The target was a DUF1878 family protein from Peribacillus.

Target sequence: MNQEEKIKELEYELFLLKHAFFKLQASMAPNLKSRYYELLSHGFTEQEVSELDRFFMWVYGTKNYPTKEEMRKKMADIKNMEMEELHIASVKKILLAYQADGVFPVIDFILEDFQNVDVNTEK

Starting minibinder: NDENEDSPIDFGNLKTRAIFEEVLESEDDEEALAKGERLARENGINVSQMREFVEEVIEARREQRAA

Predicted structure:
């Protein structure tokens, strides 16, 4: 088996593991708020996580708290997505997971602008 | 294990975050830069990335003061 075939096999095993894990989470811990769980769920790369964490540290240093639209735009840019492709509810879910982890206190202030955003709304 | 020194800084690491917080508590721009470079060097953090980050914060603070 060459390296390309081995990589594809590992990717498929990871896909199966991910989906089994998400099914288990939904069944046994539906209220789990975990930073790494949510980042995994949204497919963040190491570089993308670094850029997001860097941004939160920048907010700490400047006190320039983004609006919910600015936060959505920033996160979309980090993920190399159009803003319309990244649902505002997903942005709030990621922020809530970061808040639960407690590493970046600025998340509390950023989330103040998200109070009217429903994470269970499909639209 | 040939780790690349250009690996992204882990801003979520508690020790690393505490260093950045100490640097960013400096209100004097020159002091923040000097402290940032010193603490990066002492703790194995990429000095160029530290300087770049601190400069971005300083620039934003200057814009805030000008408004």
């Amino acid at each position: 088996m060459n390296q390309e075939e081995k990589i594809k096999e590992l990717e498929y095993e990871l896909f199966l593991l991910k989906h089994a894990f998400f099914k288990l989470q939904a069944s046994m811990a539906p209220n789990l708020k975990s930073r790494y769980y949510e980042l995994l769920s949204h497919g963040f790369t190491e570089q993308e996580v670094s850029e997001l964490d860097r941004f939160f540290m920048w907010v700490y240093g400047t006190k320039n708290y983004p609006t919910k639209e600015e936060m959505r735009k920033k996160m979309a840019d980090i993920k190399n997505m159009e803003m319309e492709e990244l649902h505002i509810a997903s942005v709030k879910k990621i922020l809530l997971a970061y808040q639960a982890d407690g590493v970046f206190p600025v998340i509390d202030f950023i989330l103040e602008d998200f109070q009217n955003v429903d994470v269970n709304t499909e639209k | 294990n040939d780790e690349n020194e250009d690996s992204p800084i882990d801003f979520g690491n508690l020790k690393t975050r505490a260093i950045f917080e100490e640097v960013l508590e400096s209100e004097d721009d020159e002091e923040a830069l000097a402290k940032g470079e010193r603490l990066a060097r002492e703790n194995g953090i990429n000095v160029s990335q530290m300087r770049e980050f601190v400069e971005e914060v300083i620039e934003a603070r200057r814009e805030q003061r000008a408004a």

All structures and outcomes described here were computed predictions, and none was measured in a laboratory.

The first step combined G12Y, E25T and E56Q. The binder's loop residue Gly12 grazed target Val103 and Phe104, while its Glu25 hydrogen-bonded to target Tyr60 and its Glu56 formed a salt bridge with target Arg54. Predicted binding was essentially unchanged, and the starting design was kept. The new tyrosine packed broadly and bonded to target Asp101, but the Tyr60 bond vanished, the salt bridge became a hydrogen bond, and binder Arg17 lost its bond to target Val103. Gains and losses may have cancelled.

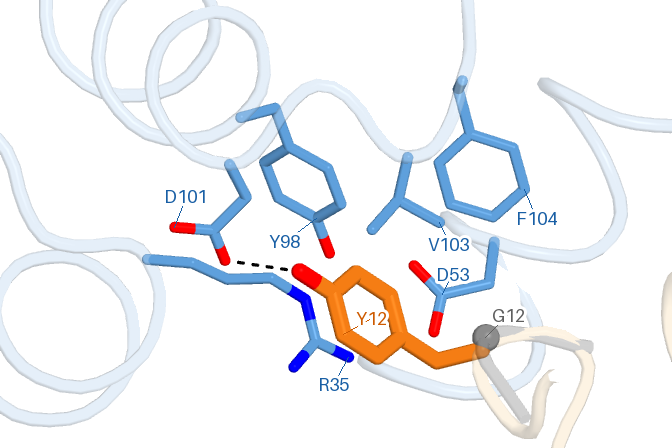
G12Y is shown near target Asp101, Val103 and Phe104, with the old side chain gray, the new one orange and target residues blue. These views use one predicted model apiece and draw its polar contacts as dashes; the text counts only contacts that most of the models share.

Next, F53Y altered a phenylalanine in the binder's third helix that lay against target Arg54, Met57 and Trp58. Predicted binding was far weaker, and the binder could not be placed reliably. This largely nonpolar site probably had no room or partner for a hydroxyl.

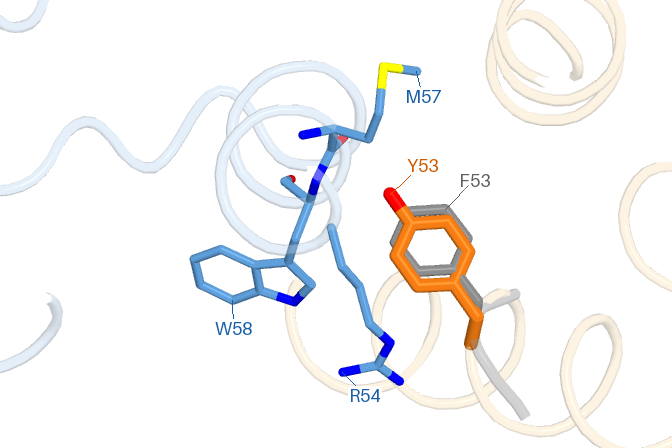
F53Y is shown with target Arg54, Met57 and Trp58.

E21I, E52Q and V57A changed binder residues that, respectively, touched target Tyr60, brushed Arg54, and nestled against Trp58, Gly61 and Thr62. The set was predicted to diminish binding greatly. No dependable complex emerged; lost valine packing was one possible cause.

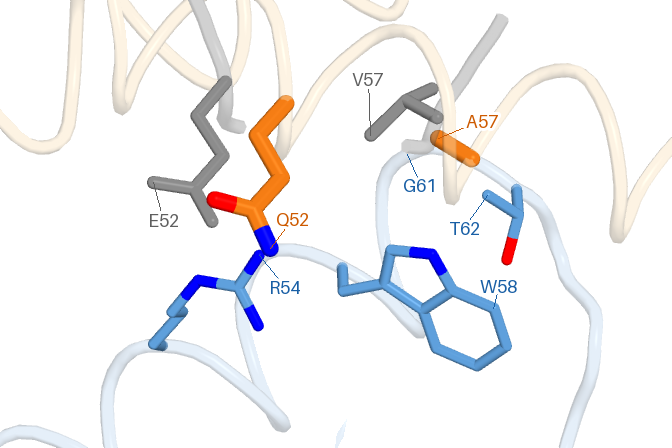
V57A and E52Q appear beside target Arg54, Trp58, Gly61 and Thr62.

The fourth step introduced P8F, Q49E and Q64R. Binder Pro8 rested on target Glu46 and Ser50, binder Gln49 had no stable partner, and binder Gln64 bonded to the backbone of target Thr62. Predicted binding held level, so none was adopted. The phenylalanine additionally reached target Gln47 and the arginine bonded to target Asn64 instead, apparently for little net gain.

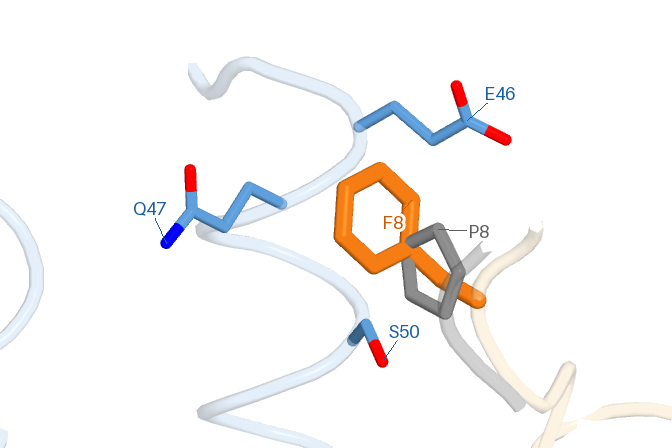
P8F is shown with target Glu46, Gln47 and Ser50.

I9L, F53K and V57I followed. Binder Ile9 made a backbone hydrogen bond to target Ser50, while binder Phe53 and Val57 both met target Trp58. Predicted binding was much weaker, with no trustworthy placement. Putting a charge in place of an aromatic ring was plausibly costly, although its effect was not isolated.

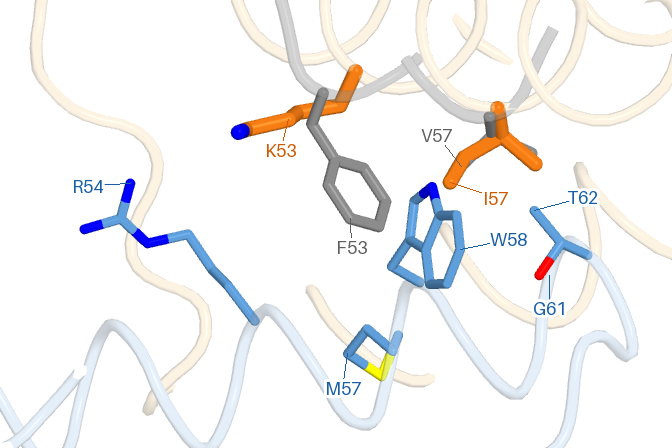
V57I and F53K appear near target Met57, Trp58 and Gly61.

V57S alone replaced the binder valine facing target Trp58, Gly61 and Thr62. It was predicted to diminish binding sharply, leaving the bound arrangement uncertain. Serine was probably too small and polar to cover this stretch of target helix.

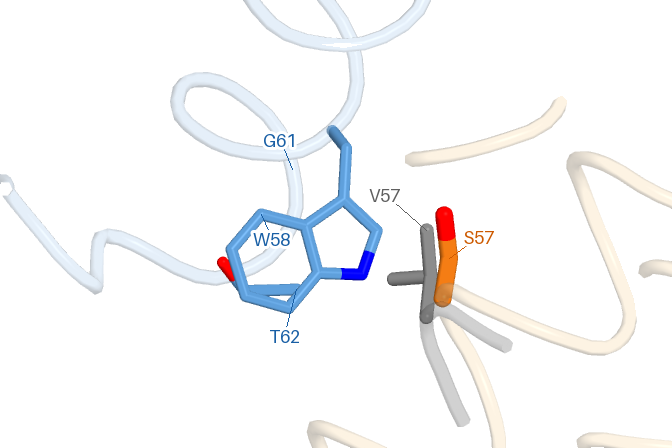
V57S is shown with target Trp58, Gly61 and Thr62.

The seventh step joined F11S, E21I and A60L. Binder Phe11 reached from the loop to target Asp53, Arg54 and Met57; binder Glu21 met target Tyr60, and binder Ala60 met target Trp58 and Thr62. Predicted binding fell steeply. Without a credible complex, loss of the aromatic ring could only be suspected as the cause.

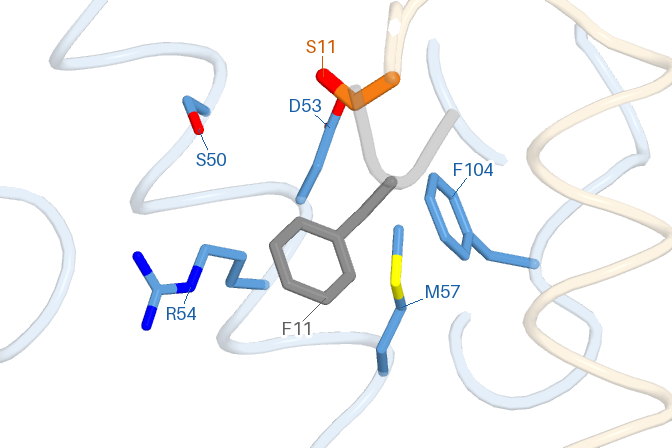
F11S appears beside target Asp53, Arg54 and Met57.

R17K, F53W and E56K came together. Arg17, in the binder's first helix, contacted target Met57 and Phe104 and bonded to the Val103 backbone, while binder Phe53 and Glu56 both engaged target Arg54. Predicted binding was far weaker, and no reliable geometry resulted. A lost hydrogen bond, an oversized ring or repulsion from Arg54 could each have contributed.

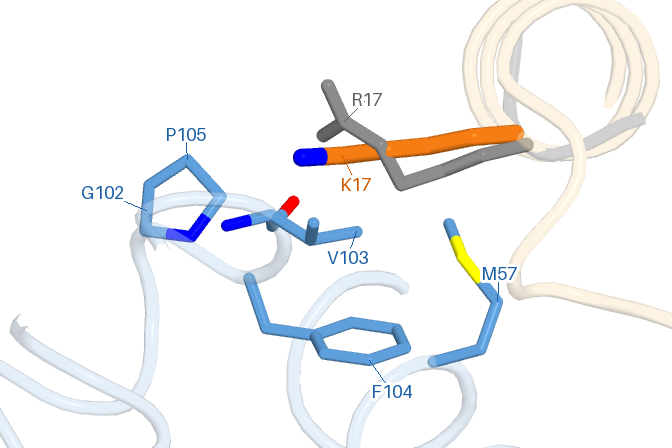
R17K, overlaid on the earlier design's pose, is shown with target Met57, Val103 and Phe104.

G12A added a methyl group to the binder glycine that skimmed target Arg35, Asp53, Val103 and Phe104. It was predicted to boost binding greatly, and this became the best design so far. The alanine settled against target Phe104, probably adding hydrophobic contact and restraining the loop. Unlike the earlier tyrosine variant, this design preserved the surrounding bonds of binder Arg17 and Glu56.

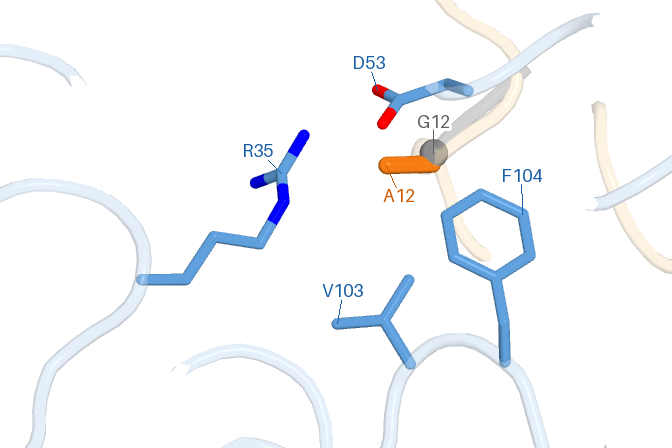
G12A appears among target Arg35, Asp53, Val103 and Phe104.

On that background came E21R, E25A and Q64R. Binder Glu21 now touched target Met57 and Tyr60, binder Glu25 only grazed Tyr60, and binder Gln64 bonded to target Thr62 and Asn64. Predicted binding was weaker. The Met57 contact and Asn64 bond were lost and the alanine found no partner, which together might explain the decline.

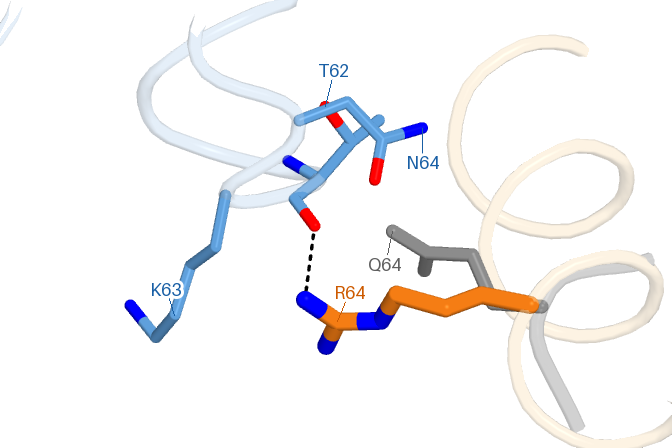
Q64R is shown with target Thr62, Lys63 and Asn64.

F53R replaced the binder ring lying on target Arg54, Met57 and Trp58. The substitution was predicted to diminish binding severely, and no convincing complex formed. A positive charge beside Arg54 was likely a poor exchange for nonpolar packing.

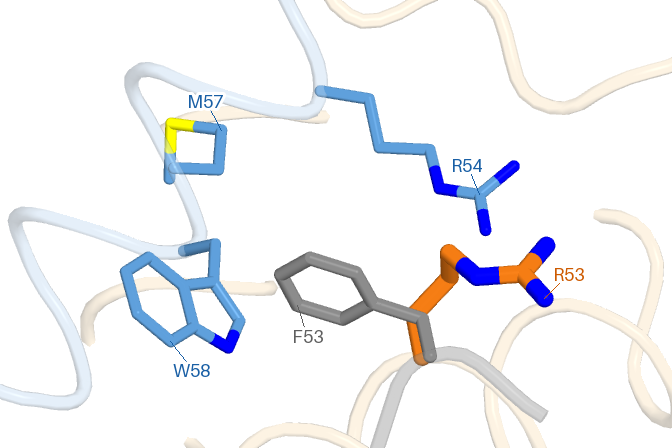
F53R appears beside target Arg54, Met57 and Trp58.

The twelfth step comprised P8Y, F11I and V57Y. On the target, the proline touched Glu46, Gln47 and Ser50, the phenylalanine Asp53, Arg54 and Met57, and the valine Gly61 and Thr62. Predicted binding was much weaker, with the binder's position unresolved. Tyrosine may have crowded the valine's site, or isoleucine may have covered less than the ring it replaced.

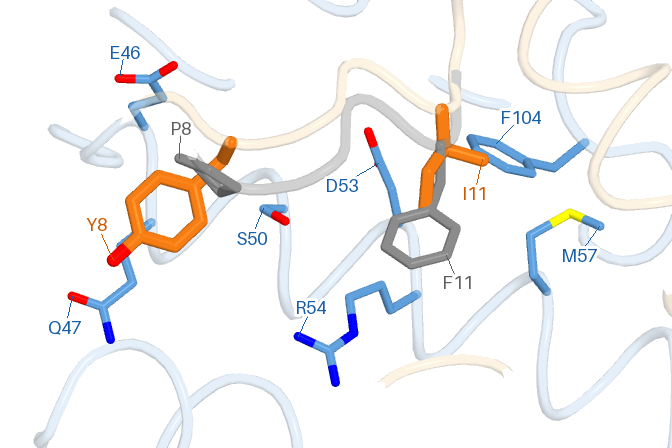
F11I and P8Y are shown near target Glu46, Ser50, Arg54 and Met57.

F11E, F53L and Q64N altered both binder rings contacting target Arg54 and Met57, along with the glutamine bonded to target Thr62 and Asn64. Predicted binding dropped greatly. No placement was dependable, perhaps because the methionine had lost two aromatic neighbours at once.

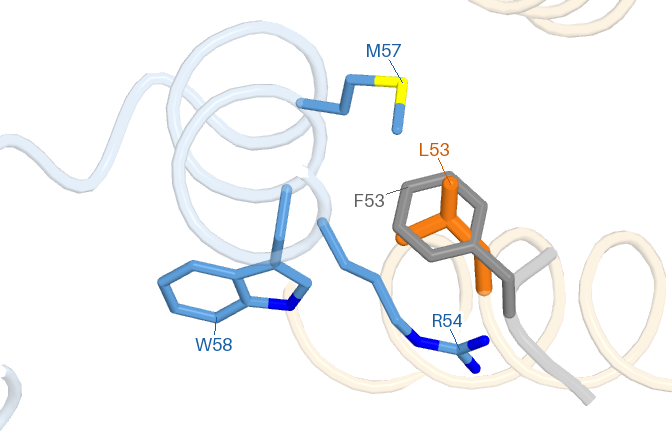
F53L appears with target Arg54, Met57 and Trp58.

E56L exchanged the binder glutamate paired with target Arg54. Predicted binding was far weaker, and the complex was poorly defined. Arg54 seemed to need a polar partner: glutamine had kept a hydrogen bond in the first step, whereas leucine could offer none.

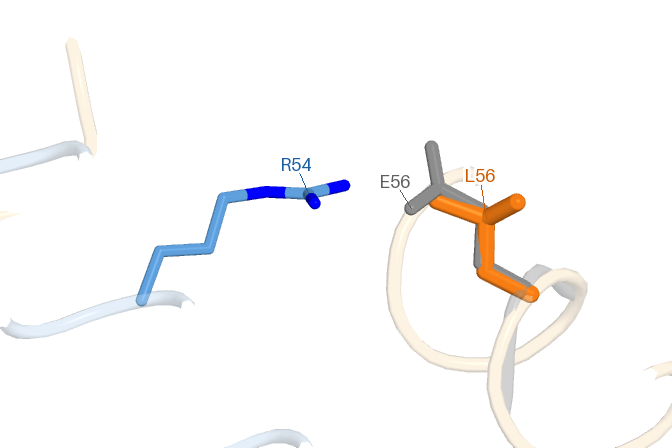
E56L, overlaid on the earlier design's pose, is shown with target Arg54.

E21F, L24M and E25K changed three first-helix binder residues around target Tyr60. The first two also touched target Met57, and the leucine reached target Gly61. The trio was predicted to diminish binding greatly. The phenylalanine retained the glutamate's partners, but the new methionine kept only Gly61, and binder Ala12 left target Phe104. Fresh contacts from binder Phe20 to target Tyr60 and Gly61 suggested a shifted fit that did not repay these losses.

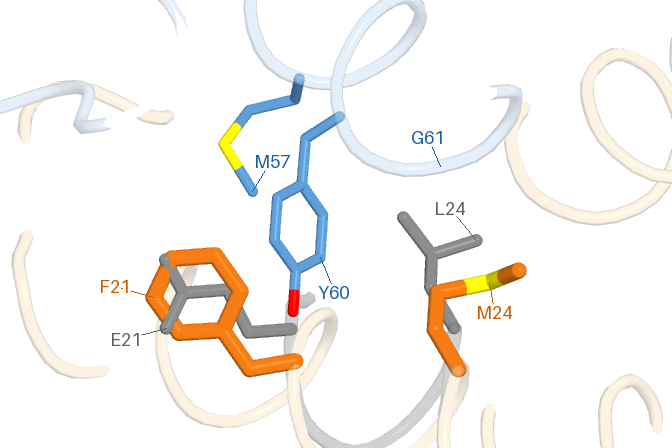
L24M and E21F appear beside target Met57, Tyr60 and Gly61.

E21A alone shortened the binder glutamate lying on target Met57 and Tyr60. Predicted binding was much weaker. The alanine touched only Tyr60, and binder Leu24 lost contact with that ring. Glutamate may have supported the local packing, though these small changes did not fully explain so large an effect.

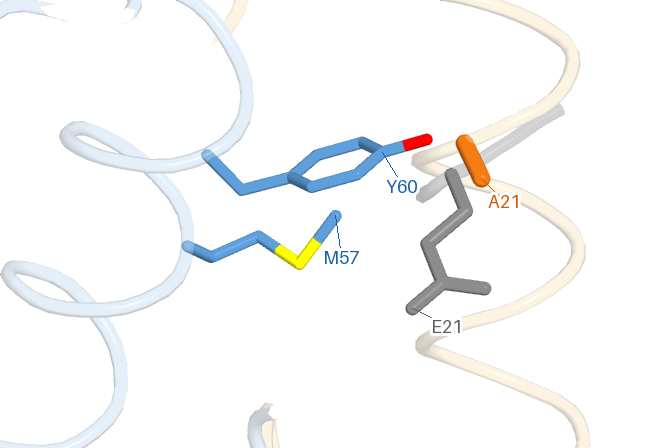
E21A is shown with target Met57 and Tyr60.

F11W enlarged the binder ring on target Asp53, Arg54 and Met57. Predicted binding was about the same, and phenylalanine was retained. Tryptophan also reached target Phe104 and binder Phe20 gained contacts, while binder Pro8 left target Glu46. The site appeared to accept a larger aromatic without rewarding it.

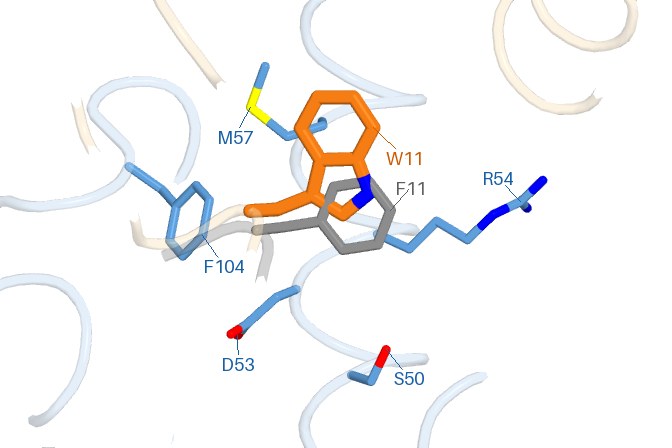
F11W appears near target Asp53, Arg54, Met57 and Phe104.

F11Y, A60G and Q64R changed that same binder ring, the alanine against target Trp58 and Thr62, and the glutamine bonded to target Thr62 and Asn64. Predicted binding was stronger, and all three were kept. The tyrosine preserved the ring's contacts, reached target Ser50 and hydrogen-bonded to target Arg54. The glycine made a backbone hydrogen bond with target Asn64, while the arginine lay along target Lys63 and Asn64 and bonded to the Lys63 backbone. These bonds probably helped, but no single substitution could be credited.

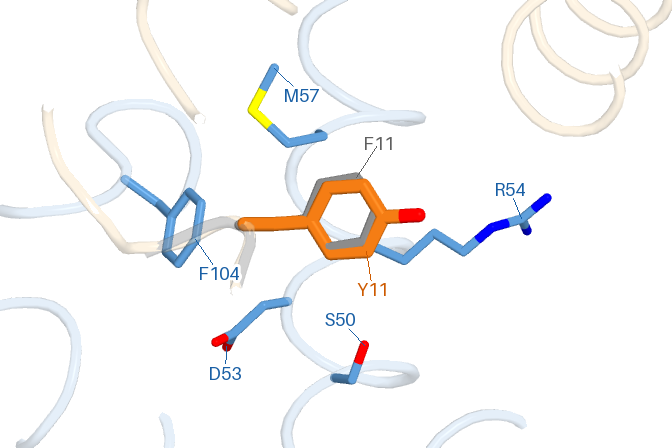
F11Y is shown with target Ser50, Asp53, Arg54 and Met57.

The best design overall thus carried F11Y, G12A, A60G and Q64R. Its interface was confidently modelled, and its predicted binding was far stronger than that of the starting design.

Final sequence: NDENEDSPIDYANLKTRAIFEEVLESEDDEEALAKGERLARENGINVSQMREFVEEVIEGRRERRAA

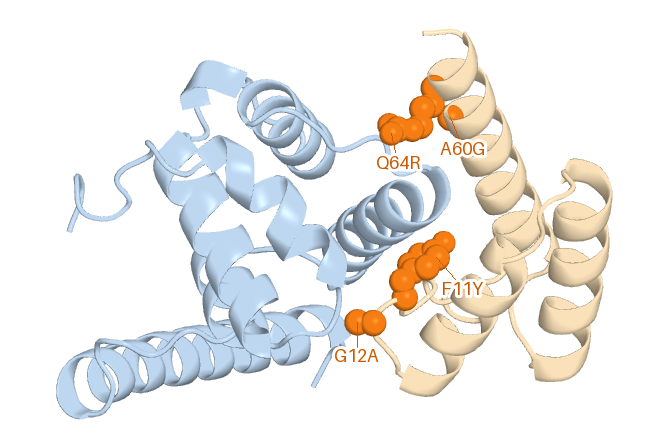
The final complex is shown with the target pale blue, the binder pale orange and side chains differing from the start as orange spheres.

Taken together, the predictions favored a binder that set two aromatic rings against target Arg54 and Met57: phenylalanine at position 53, and phenylalanine, tryptophan or, as in the best design, tyrosine at 11. They favored alanine at binder position 12 against target Phe104, valine at 57 against target Gly61 and Thor62, and glutamate at 56 opposite target Arg54. Binder Arg17, Glu21 and Leu24 were best retained over the target surface running from Val103 to Tyr60, although only Glu21 was tested alone. Glycine at binder position 60 and arginine at 64 were favored only as a set with Tyr11. The predictions argued most clearly against a hydroxyl or positive charge at binder position 53, a small polar residue at 57, a nonpolar residue at 56, and truncation at 21.